The target, a DUF4166 domain-containing protein from Steroidobacteraceae, has the sequence: MSATSLYSKILGPAFERLAPALKSIHDARCAKRFVGRCDIRGGGLIARTIARLAGLPIAQTDVPIEVTVNTTDANEHWIRKFGSQRMQSRLTCRRQRVEERLGPLVLTFTLSADRERIVWSLYSARLALLPLPVTWLLECAATESVHDGRYGFDVSAAMRGVGLIVHYKGWLVEHHG

The starting design, a 78-residue minibinder, has the sequence: DSIFTQEDKNSLLEQAKKAFEKVKKKYPDDDVRAVLFLKEIPDDNGNEQLAVLEFIFVFDKNGKAKGDIHVFVKLLKK

Predicted complex (target, then binder):
Amino acid sequence: MSATSLYSKILGPAFERLAPALKSIHDARCAKRFVGRCDIRGGGLIARTIARLAGLPIAQTDVPIEVTVNTTDANEHWIRKFGSQRMQSRLTCRRQRVEERLGPLVLTFTLSADRERIVWSLYSARLALLPLPVTWLLECAATESVHDGRYGFDVSAAMRGVGLIVHYKGWLVEHHG
Amino acid sequence: DSIFTQEDKNSLLEQAKKAFEKVKKKYPDDDVRAVLFLKEIPDDNGNEQLAVLEFIFVFDKNGKAKGDIHVFVKLLKK
């Protein structure tokens, strides 16, 4: 009996056409570990306070990143370590979209993909404990990509009236330990 | 446990209340709401600080957001 991966459920046939590095990180049947390098940019005091409260990393250049992806039936749990900074999120499928729980936020993204890219477009955002939609406040974008066979990521979030909250960009390779 | 007292927390909450009242005064005929977080967070050196972060929203009579969000932040270090 095989588990259905989250991205397979969301992307359907397009999942099978993904380049190996994109498919591999999202097709884990057990915990997988990835390592790489990352640059992180952020904003001023208000933006940094928001980032810390949301469990997002603070600015640092050329920092080692370690990612553990734990896959269960159509769920992914991501533990990202940016140097000494730790970020966790949980991804599920809701109505053919990725729902991401990140600190106090619940975000929903529409995914679109071709062989070498998966683009995340923000569909909705709300606070986890309140029926208050906050989509109008946020500009969130993420791209997963493959360049020279290597998984890459480019993630940004900004808040209206505050500016850039976080932008982190880097690459990962599977760690065979 | 926590190095921050209830008095520390109350001090930050009172400042957040004042920030809310300032916005309320600017928009007396609008629906003004706040969401507040009060948490201990590390500074850049890993030392604990107590933070209040308050988001203040203004909505017109139709429930549409007016202008940018108002944000209040205050940090207390031991």

The site is largely hydrophobic. On the target, a helix presents L45, I46, T49, I50 and L53, and a further patch includes L132, W136 and L137. The binder covers these with three strands and a loop, while its D44 and D68 form salt bridges with target R52 and R160, respectively. All structures and binding outcomes described here come from computation rather than measurement. Mutations always refer to the binder, and each mutant is built on and compared with the baseline, the best design up to that point.

The first mutant, D44E, is expected to be a far weaker binder than the starting design. Binder D44 pairs with target R52, and although glutamate keeps the charge, the model can no longer place the binder reliably. The salt bridge may depend on a reach that one extra methylene upsets.

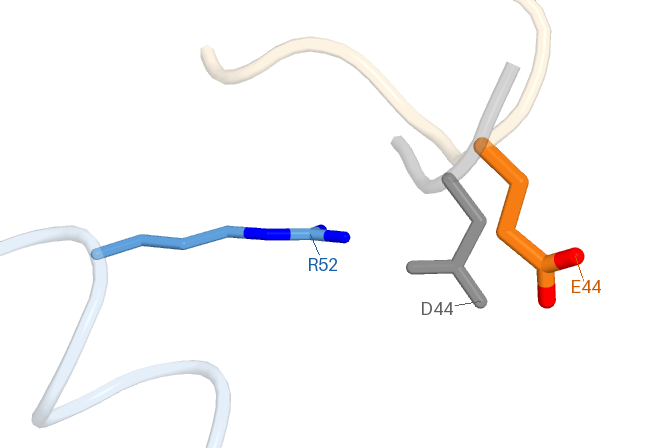
D44E beside target R52, with the old side chain in gray, the new one in orange and the target residue in blue. Here and below, any dashes link polar atoms that lie close in one sampled model; the text counts only contacts that most of the models share.

Combining I41N with D43L is predicted to impair binding severely. Binder I41 rests against target R52 and L53, whereas D43 only grazes that arginine. The mutant has no dependable docking arrangement. A polar amide in place of a hydrophobic contact is a plausible cause, but the two mutations are not separated.

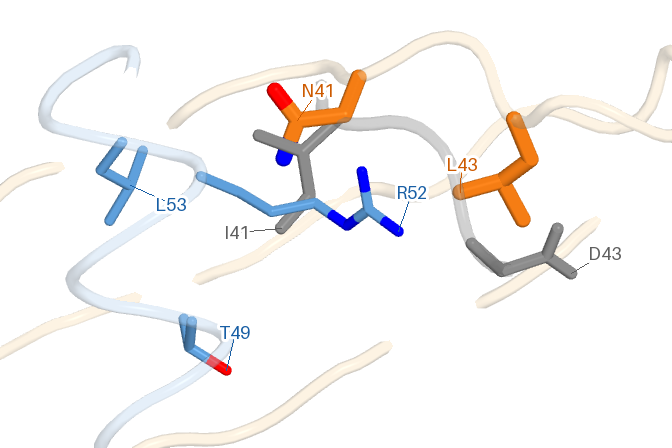
I41N and D43L, laid onto the baseline pose, with target T49, R52 and L53.

With D43R and D44P, predicted affinity decreases sharply, and the complex becomes uncertain. Proline removes the carboxylate that pairs with target R52, while the new arginine brings a like charge near it. Either could be costly, as could proline's restriction of the loop.

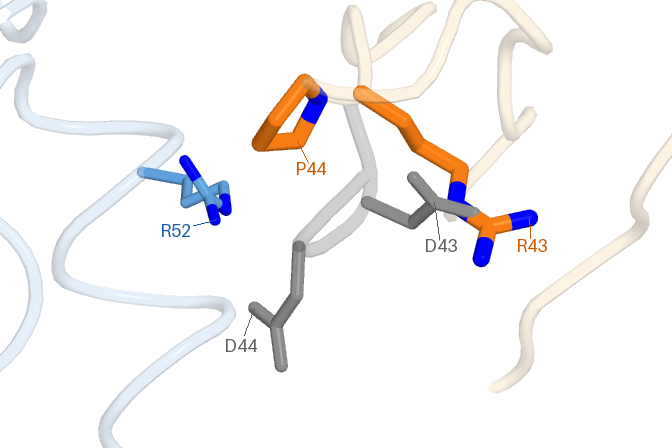
D43R and D44P, superimposed on the baseline pose, with target R52.

The mutant carrying K39L and L75Q is much less likely to bind, by the model. In the baseline, binder K39 lies against target L53, and binder L75 against target L45. No reliable pose remains to show which mutation matters, although glutamine is chemically a poor substitute in a contact between leucines.

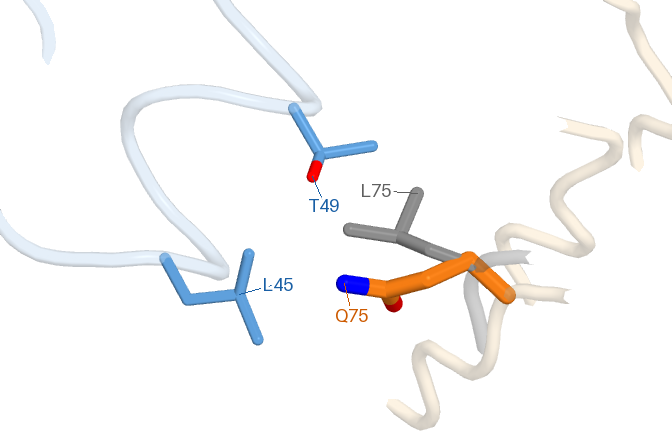
L75Q with target L45 and T49.

Together, A65P and V71I are predicted to improve binding, and both enter the baseline. Their partners do not change: binder position 65 still meets target W136, and position 71 still meets target I46. Proline may steady the loop against the indole ring, and isoleucine may fill more space beside the helix, but neither can be credited alone.

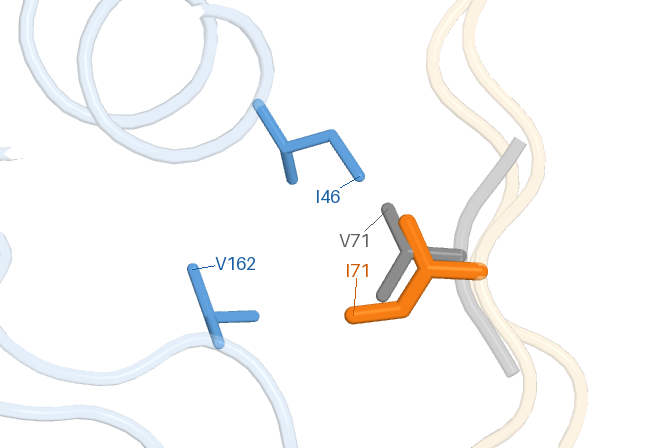
V71I with target I46 and V162.

The pair L53W and G67D is strongly disfavored by the calculation. The binder's L53, on its second strand, sits against the target's I50 and L53, while binder G67 brushes target W136 and R160. The mutant cannot be placed with confidence. Tryptophan may be too bulky here, or the loop may need glycine's small size and flexibility.

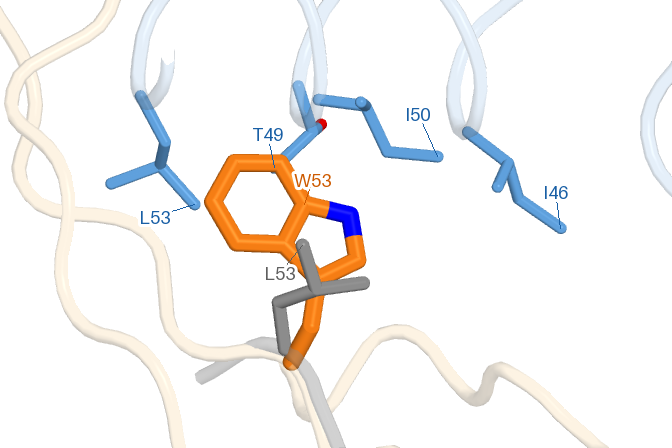
Binder L53W, laid onto the baseline pose, with target I46, T49, I50 and L53.

Predicted affinity decreases when P65H is combined with D68E. Histidine preserves the contact with target W136, but glutamate loses the salt bridge to target R160 and finds no stable partner. This suggests that the length of the acid matters here too, though losing the proline may contribute.

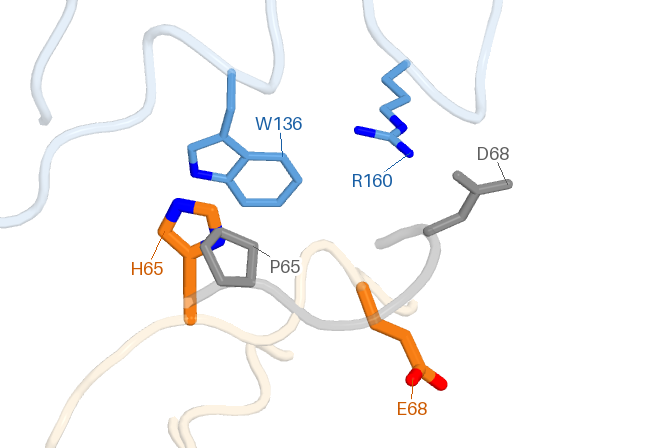
P65H and D68E with target W136 and R160.

D68Q alone is expected to give a much weaker binder. The neutral, longer glutamine gives up the salt bridge with target R160 and makes no lasting contact in its place. As the only mutation, it offers direct evidence that the model depends on this aspartate, probably for its ion pair.

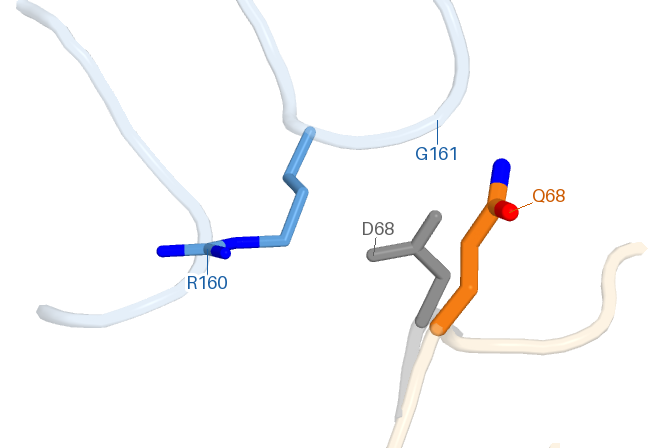
D68Q with target R160 and G161.

A mutant with D68W and the reversion I71V is far less likely to bind, by the model, and has no well-defined pose. Tryptophan cannot supply the negative charge that pairs with target R160, and valine offers target I46 less surface. The result agrees with the other replacements of binder D68, without isolating that position.

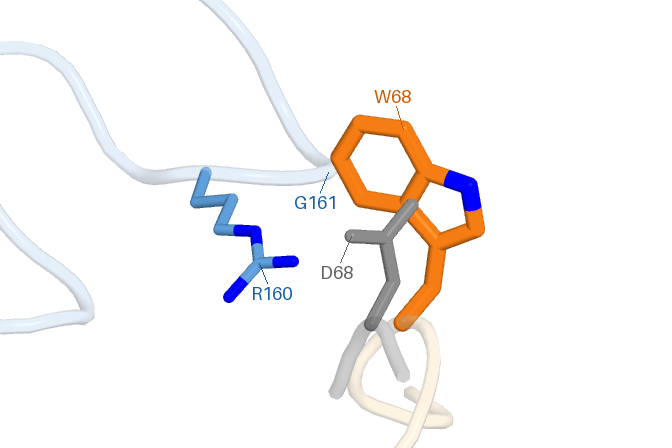
D68W with target R160 and G161.

Introducing I41T and D44Q is predicted to impair binding greatly. Both original side chains engage target R52, isoleucine through nonpolar contact and aspartate through charge. The mutant yields no trustworthy complex, perhaps because a smaller, polar threonine and an uncharged glutamine loosen both holds on the same arginine.

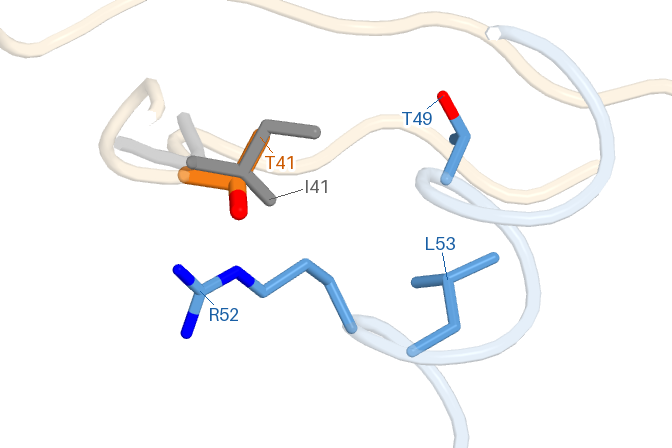
I41T with target T49, R52 and L53.

L75V causes a large decrease in predicted affinity. Leucine on the binder's third strand reaches target L45, which the shorter valine scarcely meets. Elsewhere, the salt bridge from binder D44 to target R52 disappears, and binder F59 settles against target L132. Shortening this side chain thus seems to alter how the whole binder sits.

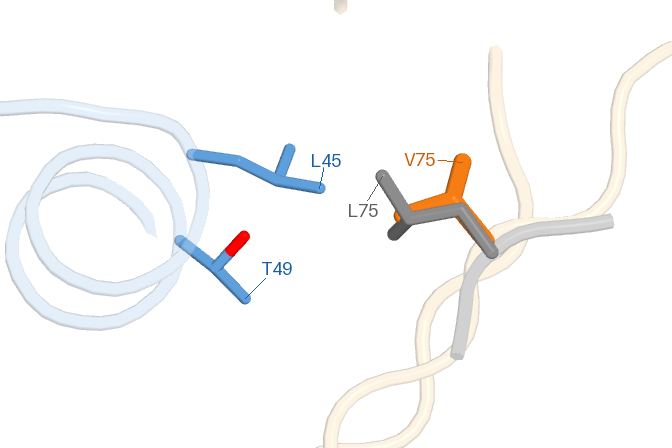
L75V with target L45 and T49.

The combination of Q6K and L75I is disfavored by the calculation. Binder position 6, in the helix, has no persistent target contact before or after. Isoleucine at 75 loses target L45 and only skims target T49, while binder F59 again gains target L132. Taken with the valine result, this suggests that leucine's shape suits the position better than a β-branched one.

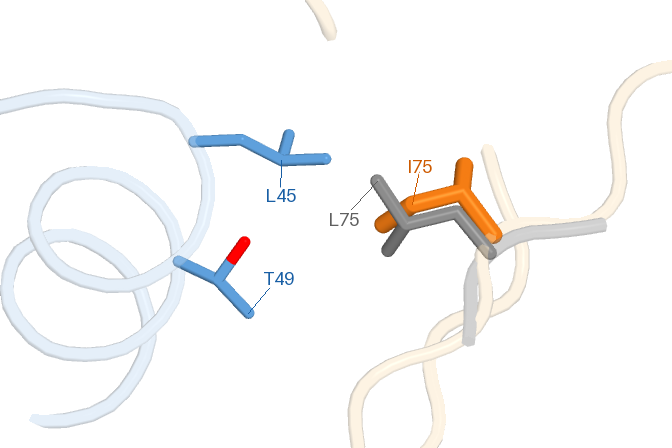
L75I with target L45 and T49.

With F55Y and F59E, the design is expected to be a far weaker binder, and its placement is unresolved. Binder F55 contacts target I50 and M159, and binder F59 lightly touches target L132. Both mutations bring polar groups toward nonpolar surface, where shedding water would presumably go uncompensated.

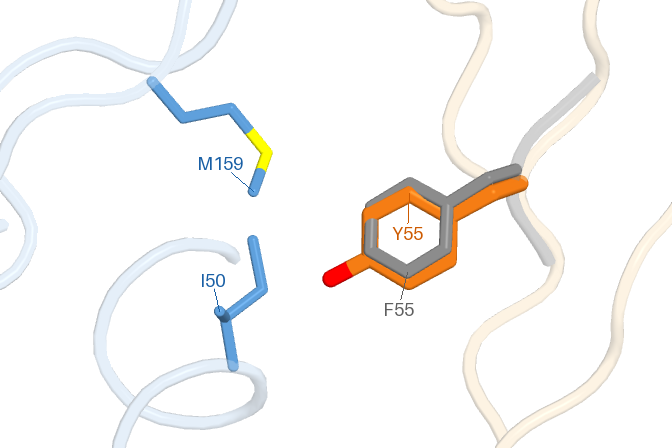
F55Y, superimposed on the baseline pose, with target I50 and M159.

P42D makes the design less likely to bind, by the model. The hydrogen bond from this position to target R52 uses the backbone and survives the mutation, so the contacts do not explain the result. Proline may help by holding that backbone in a suitable conformation.

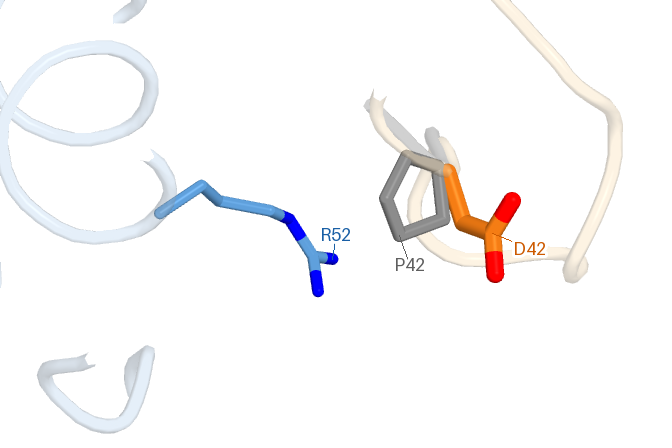
P42D with target R52.

Predicted affinity increases with V73L, which is carried into the baseline. Valine contacts target I46 and T49; leucine keeps both and also reaches target L45. Binder F37 additionally comes to rest on target L53. The longer aliphatic side chain appears to fit the third strand more closely to the hydrophobic face of the target helix.

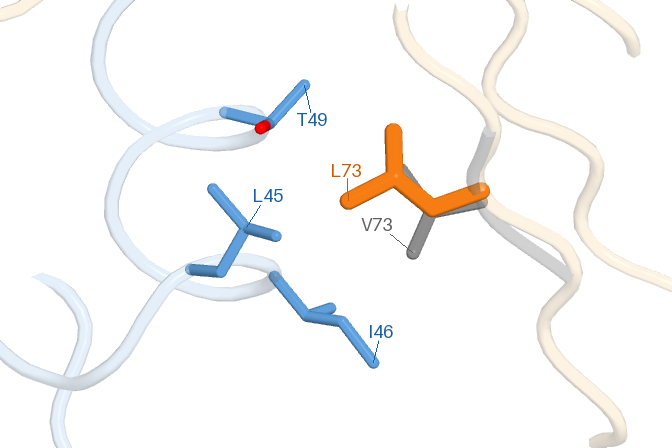
V73L with target L45, I46 and T49.

The mutations I41F and I69V are together predicted to impair binding. Each position keeps its partner, target R52 and L137 respectively, yet R52 loses both its hydrogen bond to the backbone of binder P42 and its salt bridge to binder D44. The larger ring may displace the arginine, although a cost from the smaller valine cannot be excluded.

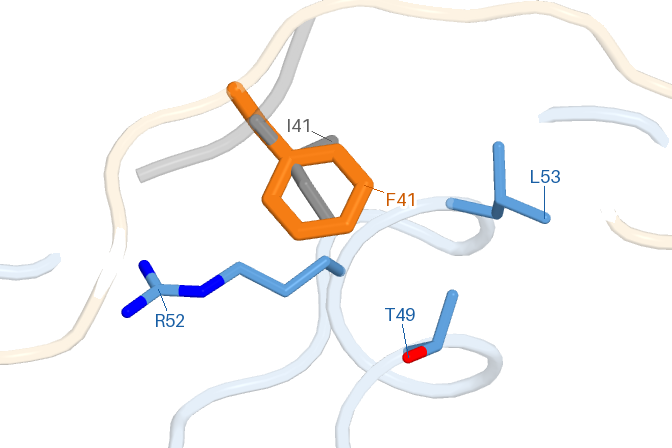
I41F with target T49, R52 and L53.

I41L with I71L leaves predicted affinity essentially unchanged, and the baseline is retained. Binder L41 keeps target R52 and adds target L53, whereas binder L71 exchanges firm contact with target I46 for glancing contacts with target I46, G161 and V162. A gain may offset a loss, or both mutations may be nearly neutral.

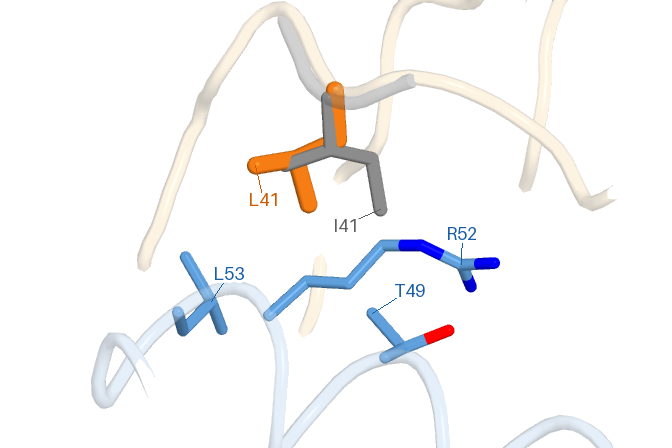
I41L with target T49, R52 and L53.

The mutant bearing A34P and I69P is favored by the calculation and becomes the baseline. Binder position 34 has no sustained target contact in either form. Proline at 69 keeps target L137 and adds target W136, while the neighboring binder D68 lies more closely against target R160 and G161. A better-organized loop is a reasonable inference, but an indirect effect of A34P remains possible.

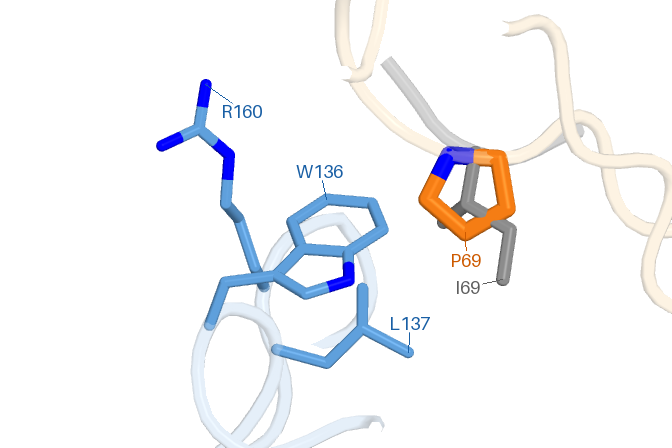
I69P with target W136, L137 and R160.

The best design overall carries A34P, A65P, I69P, V71I and V73L. It has a confidently modelled interface and is expected to be a far stronger binder than the start. Its sequence is: DSIFTQEDKNSLLEQAKKAFEKVKKKYPDDDVRPVLFLKEIPDDNGNEQLAVLEFIFVFDKNGKPKGDPHIFLKLLKK

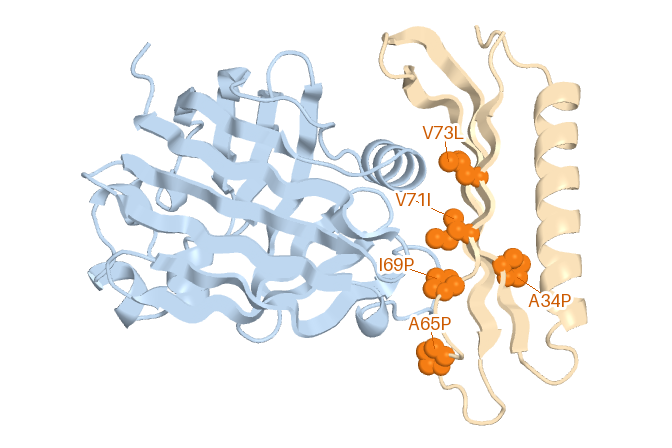
The final complex, with the target in pale blue, the binder in pale orange and the side chains that differ from the start as orange spheres.

Against this target, the predictions favor a hydrophobic sheet face with closely matched side-chain shapes. On the binder's third strand, I71, L73 and L75 cover target L45, I46 and T49, with leucine preferred over valine at both 73 and 75. On the second strand, binder L53 and F55 meet target I50 and nearby residues, while binder F57, which is never varied, spans target L132, W136 and L137. Prolines at binder positions 65 and 69, each introduced alongside another mutation, offer compact nonpolar rings to target W136.

The predictions also favor aspartate at binder positions 44 and 68, the former pairing with target R48 and R52 in the final design and the latter with target R160. Target R52 is further held by binder P42 and by an aliphatic residue at 41, where isoleucine serves and leucine appears tolerated. The changes to avoid are lengthening or neutralizing either aspartate, replacing P42 with an acid, and placing a β-branched residue at 75. On the less direct evidence of paired mutations, the same caution applies to polar groups on the hydrophobic face and to bulky aromatic rings at binder positions 41 and 53.